Engineer: The target is a DUF3303 domain-containing protein from Cyanobacteriota.

Target sequence, whose residues take no prefix: MTFYELIWRGEGCGDAADLEEALAFFQELKPKTMDWQAVCADPQYSPTIRRYTSFEAFLDNEDEVETIHPSADLLQRFAPEGPDA

Starting antibody Fv, numbered sequentially along its heavy (H:) and light (L:) chains: VH: EVQLVESGGGLVQPGGSLRLSCAASGFTLIFKFMNWVRQAPGKGLEWVGEIISYRGGPTTHYAESVKGRFTISRDDSKNSLYLQMNSLKTEDTAVYYCARLRVKKPRMGLPNINGSPWGQGTTVTVSS VL: DIVMTQTPLSLSVTPGQPASISCKSSQSLLYRSGRNLLNWVLQKPGQSPQRLIYEASNRDSGVPDRFSGSGSGTDFTLKISRVEAEDVGVYYCMQYSSGITFGQGTKLEIK

Analyst: All structures and binding effects here are computed predictions, which only experiments could confirm.

Engineer: What does H:F33→H + L:Y31→G do? H:F33 rests against F58 and L59, and L:Y31 against N61 and E62.

Analyst: Predicted binding is reduced relative to the start. No reliable pose emerges, so I can only infer a cost from putting a polar ring beside hydrophobic helix residues, removing the tyrosine ring, or both.

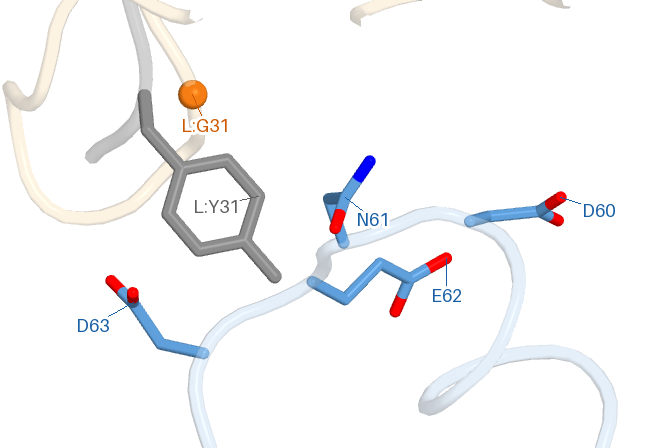
L:Y31→G overlaid on the starting pose near D60, N61, E62 and D63, with the old side chain gray, the new residue orange and the target blue. Only one of the repeated predictions is pictured each time, with dashes for its possible hydrogen bonds; only those that persist from model to model count as bonds in the text.

Engineer: And H:I52→V + H:N114→F? H:I52 touches F58, while H:N114 has no steady partner.

Analyst: This variant is a poorer predicted binder, with uncertain placement. Valine is a carbon shorter and may cover F58 less well, but the added phenylalanine could also be responsible.

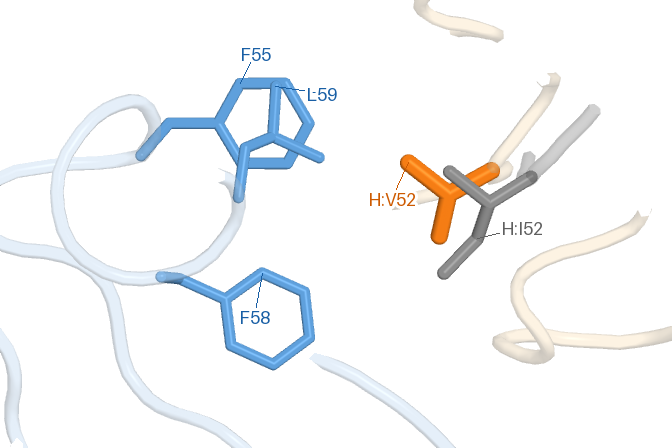
H:I52→V beside target F55, F58 and L59.

Engineer: What about H:F31→V + H:R100→Y? H:F31 lies against F3, E5, G12 through D15, and F58, and H:R100 forms a salt bridge with E11.

Analyst: The pair is predicted to weaken binding. The new contacts are unresolved, but valine probably cannot span the ring's broad footprint, and tyrosine lacks the charge that complements E11.

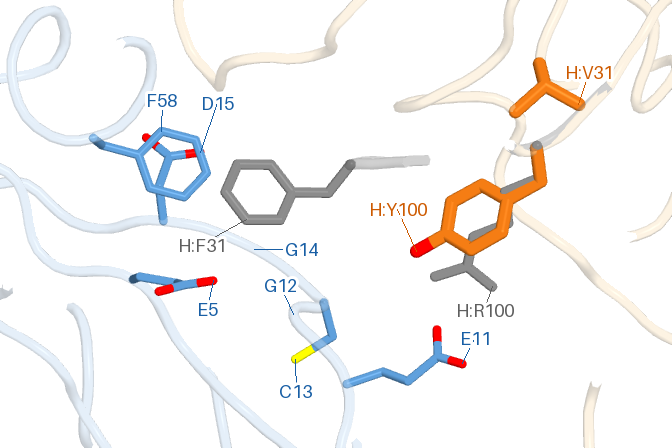
H:F31→V + H:R100→Y overlaid on the starting pose near target E5, E11 through D15, and F58.

Engineer: How does H:N114→H fare alone, given that the asparagine makes no lasting contact?

Analyst: Predicted binding is reduced. There is no dependable model of the complex, and the contacts do not explain the loss.

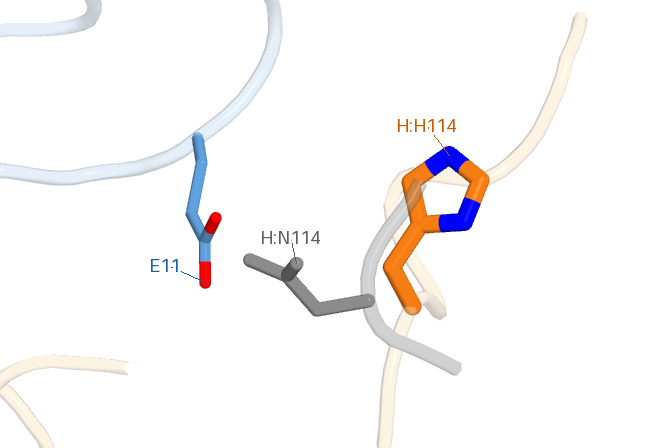
H:N114→H beside target E11.

Engineer: Also in CDR-H3, H:R107 touches G10 and H:L110 grazes it. What happens with H:R107→K + H:L110→Y?

Analyst: That gives a poorer predicted binder, without a settled pose. Lysine preserves the positive charge, so its different shape or the bulkier tyrosine may be the problem.

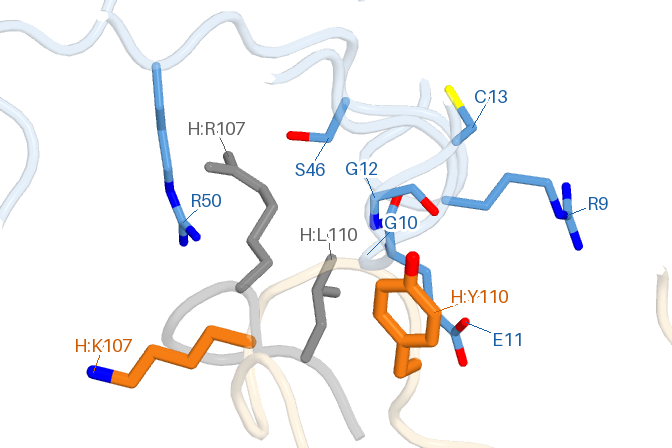
H:R107→K + H:L110→Y overlaid on the starting pose near target R9 through C13, S46 and R50.

Engineer: H:K32 only brushes E11 and G12. What does H:K32→R do?

Analyst: It is predicted to weaken binding despite keeping the charge. The broader guanidinium group may fit poorly beside this strand, though its position is uncertain.

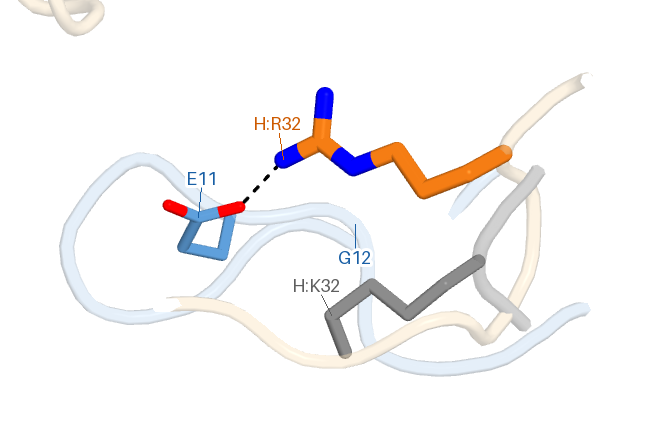
H:K32→R beside target E11 and G12.

Engineer: Consider H:R55→H + L:Y31→H. H:R55 has salt bridges to D15 and E21 and a backbone hydrogen bond to D15, while L:Y31 meets N61 and E62.

Analyst: Predicted binding is reduced, and the new contacts cannot be assigned. Histidine is shorter than arginine and mostly neutral, so it probably serves those acids poorly. The light-chain mutation may contribute too.

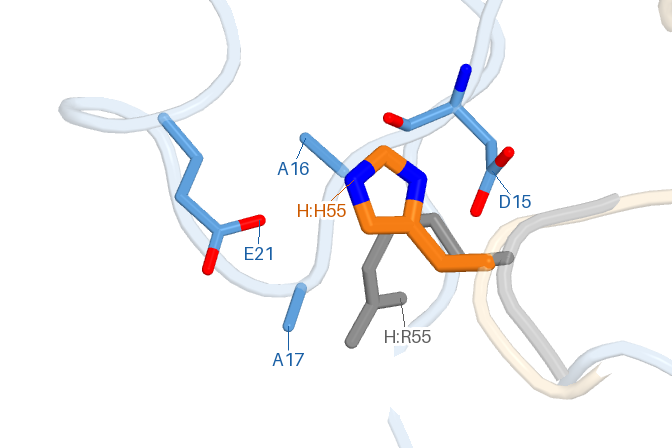
H:R55→H near target D15, A16, A17 and E21.

Engineer: And H:Y54→K + L:S33→R? The tyrosine leans on F55, and the serine makes a backbone hydrogen bond to D63.

Analyst: It is a poorer predicted binder with no clear docking geometry. Losing the ring against F55 or crowding the D63 loop could outweigh any attraction from the added charges.

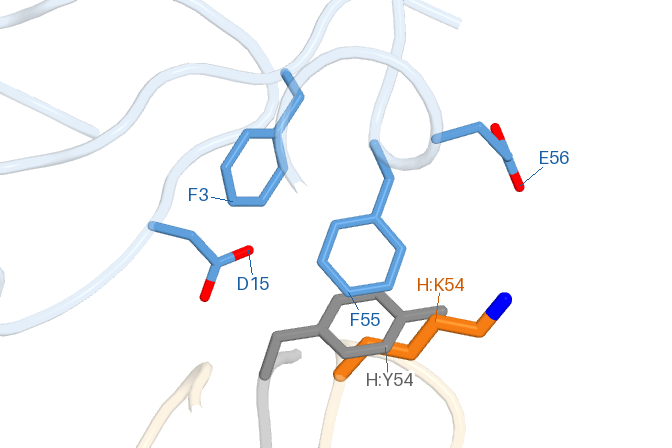
H:Y54→K among target F3, D15, F55 and E56.

Engineer: What about H:Y54→G + H:N114→Q, changing that same F55 partner and the unengaged asparagine?

Analyst: Together they are predicted to weaken binding, so the start remains the running best. The pose is unreliable, but glycine leaves no side chain to cover F55 and may loosen CDR-H2. Glutamine's effect is not isolated.

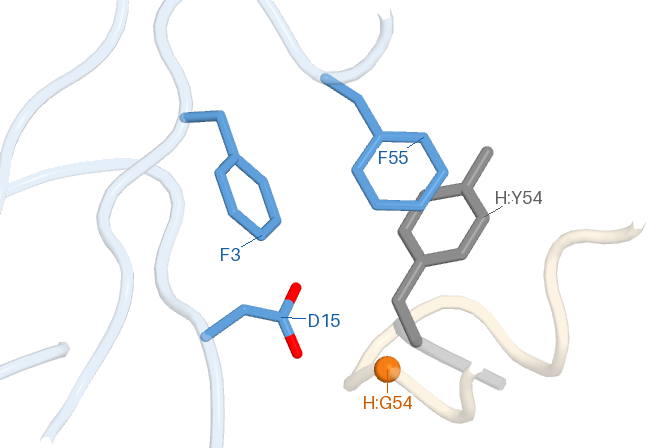
H:Y54→G near target F3, D15 and F55.

Engineer: And H:Y54→H alone, putting a different ring against F55?

Analyst: Predicted binding is greatly improved, and this becomes the running best. Histidine keeps the F55 contact. Elsewhere, H:K32 gains a hydrogen bond to the G12 backbone, and H:K104 trades its F58 contacts for a hydrogen bond to target Y52. The smaller ring may let neighboring loops settle better while still covering F55.

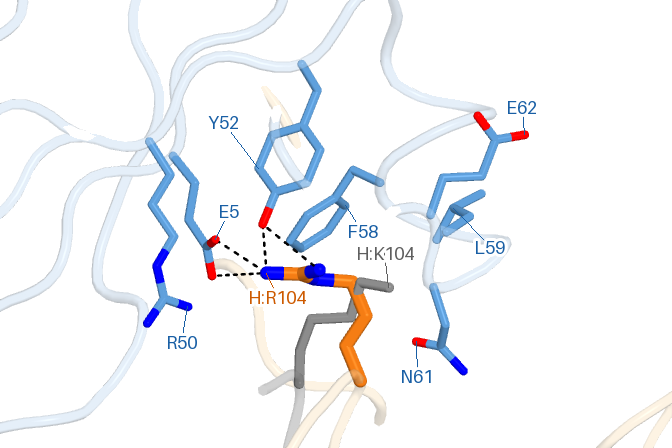
H:K104→R near target E5, R50, Y52, F58, L59, N61 and E62.

Engineer: Before building on that, one variant of the starting design precedes it in the series: H:K104→R. There the lysine lies against F58 and hydrogen bonds to its backbone. How does arginine compare?

Analyst: Predicted binding is reduced relative to the start, so that mutation is not kept. No trustworthy pose shows why, though arginine's larger head may not fit where lysine does. Only H:Y54→H carries forward.

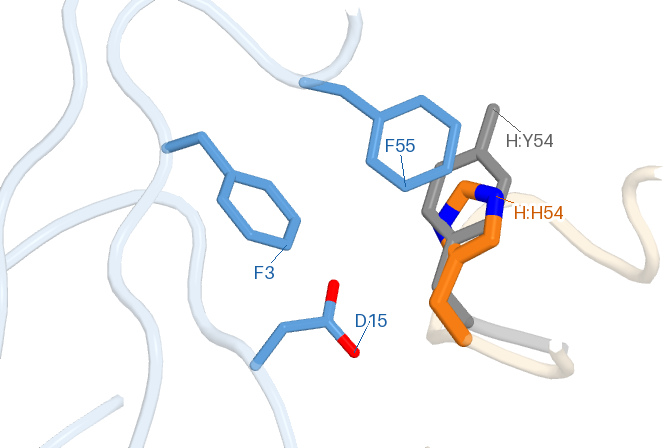
H:Y54→H near target F3, D15 and F55.

Engineer: On that background, what does L:Y31→K + L:R32→S do? L:Y31 now touches N61, and L:R32 only skims E62 and D63.

Analyst: The pair is predicted to strengthen binding and joins the running best. L:K31 keeps the N61 contact, and L:S32 hydrogen bonds to D63. A short hydroxyl side chain may be better placed than the long arginine, while lysine preserves positive charge near this acidic loop. Neither mutation can take the credit alone.

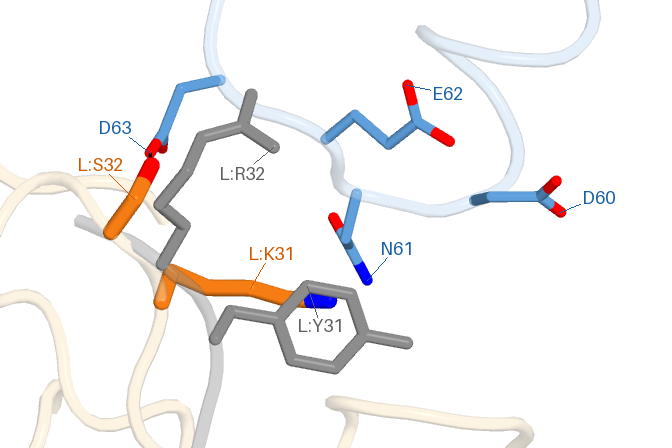
L:Y31→K + L:R32→S beside target D60, N61, E62 and D63.

Engineer: How about H:R107→L + H:N114→Q? In the running best, H:R107 forms a salt bridge with E64, and H:N114 just reaches E11.

Analyst: This is a better predicted binder, and both mutations carry forward. H:L107 settles against I7 and T48, and H:Q114 against E11. H:K105 picks up a salt bridge with E64, plus packing and a backbone hydrogen bond with R50, while H:K104 loses its bond to Y52. Leucine seems to suit the nonpolar strand surface, with the nearby lysine taking over the charge pairing. Glutamine's extra reach may help as well.

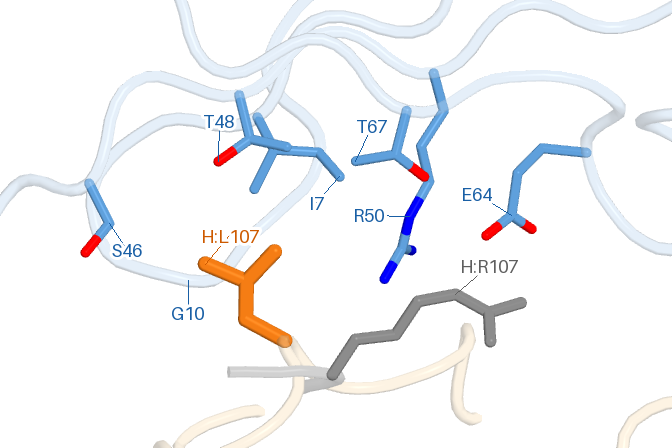
H:R107→L near target I7, G10, S46, T48, R50 and E64.

Engineer: What follows from H:F31→A + L:R35→W? H:F31 still spans F3, E5, G12 through D15, and F58, and L:R35 makes a salt bridge with D63.

Analyst: Predicted binding is sharply reduced. Alanine reaches only C13, tryptophan finds no steady partner, and H:K105 stops packing against R50. Both the vacated aromatic site and the lost charge pair are plausible causes.

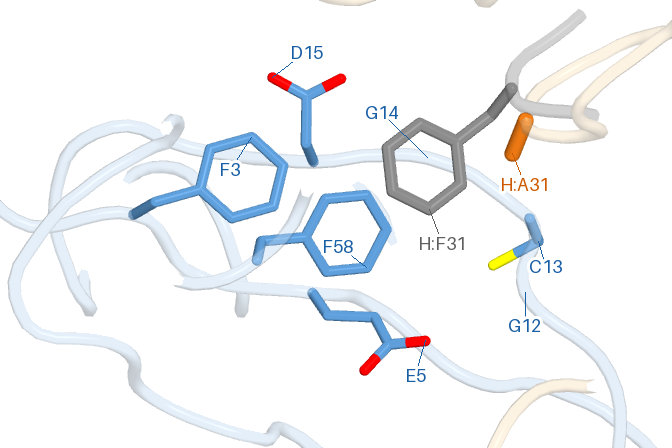
H:F31→A among target F3, E5, G12 through D15, and F58.

Engineer: And H:F31→N + H:T59→V, replacing that same phenylalanine and a threonine that touches F55?

Analyst: It is a much poorer predicted binder. Asparagine retains only C13, whereas valine still meets F55. H:L107 gains contact with G10, and H:K105 loses its packing with R50. The missing ring is the likeliest cause, although this variant does not isolate it.

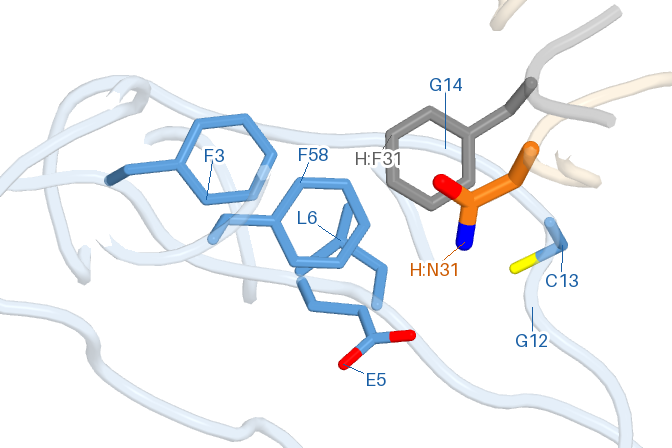
H:F31→N among target F3, E5, L6, G12 through G14, and F58.

Engineer: H:H54 sits against F55, and H:L107 against I7 and T48. What does H:H54→F + H:L107→H give?

Analyst: It is predicted to weaken binding greatly. Both positions keep their partners, and H:F54 adds F3 and D15, while H:H107 adds G10 and hydrogen bonds to S46 and T48. However, packing is lost between H:K105 and R50 and between H:I113 and G10. The contacts alone do not explain so large a drop. Phenylalanine may restore a tyrosine-like bulk, or burying histidine beside I7 may cost more than its bonds repay.

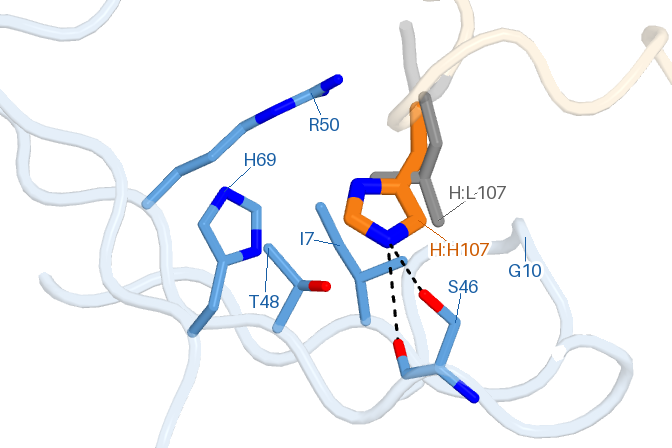
H:L107→H near target I7, G10, S46, T48 and R50.

Engineer: What about H:F31→W + H:K105→D? The phenylalanine covers its broad patch around C13, and the lysine engages R50 and pairs with E64.

Analyst: Predicted binding is reduced. Tryptophan keeps the ring's contacts and adds a hydrogen bond to D15, but aspartate has no stable contact. H:P106 loses its backbone bond to R50, and H:K104 and H:I113 stop packing against F58 and G10, respectively. H:K32 gains E11 and H:K104 bonds to Y52, while L:R35 ends up near the like-charged R50. Reversing the charge beside E64 probably unsettles CDR-H3, so tryptophan's own effect remains unknown.

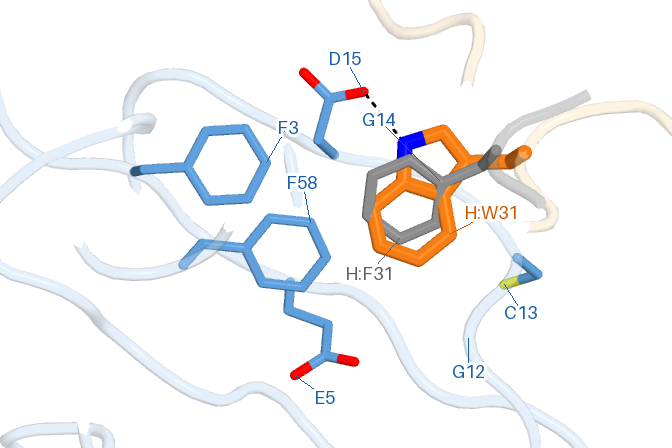
H:F31→W among target F3, E5, G12 through D15, and F58.

Engineer: And H:K32→N + H:L110→R? H:K32 hydrogen bonds to the G12 backbone, and H:L110 lightly touches P43 and S46.

Analyst: The variant is a poorer predicted binder. H:R110 hydrogen bonds to S46 and the P43 backbone, and H:L107 gains G10, but H:N32 loses hold of the target. Packing of H:K104 with F58 and H:I113 with G10 also goes. Asparagine is probably too short to reach G12, and the new bonds apparently do not compensate.

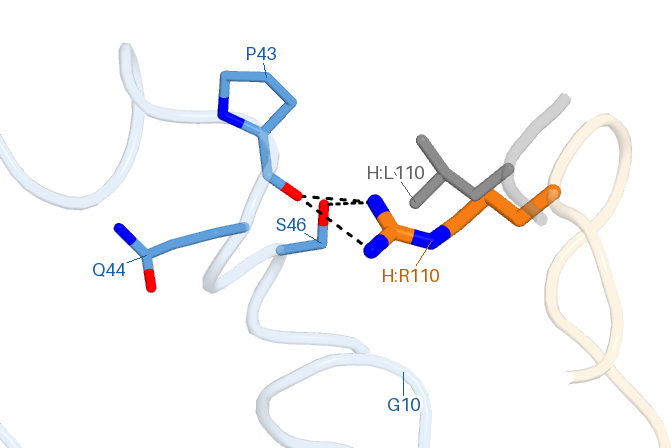
H:L110→R near target G10, P43, Q44 and S46.

Engineer: Which design comes out best overall?

Analyst: The one carrying H:Y54→H + H:R107→L + H:N114→Q + L:Y31→K + L:R32→S. It is a far better predicted binder than the start, with a confidently modelled interface.

Its sequence is: VH: EVQLVESGGGLVQPGGSLRLSCAASGFTLIFKFMNWVRQAPGKGLEWVGEIISHRGGPTTHYAESVKGRFTISRDDSKNSLYLQMNSLKTEDTAVYYCARLRVKKPLMGLPNIQGSPWGQGTTVTVSS VL: DIVMTQTPLSLSVTPGQPASISCKSSQSLLKSSGRNLLNWVLQKPGQSPQRLIYEASNRDSGVPDRFSGSGSGTDFTLKISRVEAEDVGVYYCMQYSSGITFGQGTKLEIK

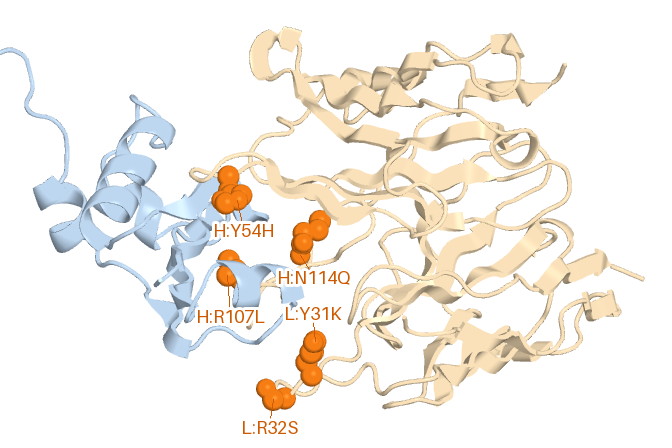
The whole final complex, with the target pale blue, the binder pale orange and side chains that differ from the start as orange spheres.

Engineer: What does this target want from a binder?

Analyst: The predictions favor an aromatic ring at H:31, lying across F3, E5, the G12 to D15 strand and F58. Hydrophobic H:F33 and H:I52 cover the helix around F58, and a compact histidine at H:54 meets F55. That histidine is the only gain traced to a single mutation. Leucine at H:107 against I7 and T48 is favored together with glutamine at H:114 against E11.

Around this packing, positive side chains pair with the target's acids: H:R55 with E21, H:R100 with E11, H:K105 with E64 and L:R35 with D63. Lysines at H:32, H:104 and L:31 hydrogen bond to the target backbone, and serines at L:32 and L:33 bond to D63.

The predictions argue against arginine at H:32 or H:104. With less certainty, since the mutations come in pairs, they also disfavor small residues at H:31, an acid at H:105, and phenylalanine, lysine or glycine at H:54. Extra contacts are no assurance of better predicted binding when existing ones are disturbed.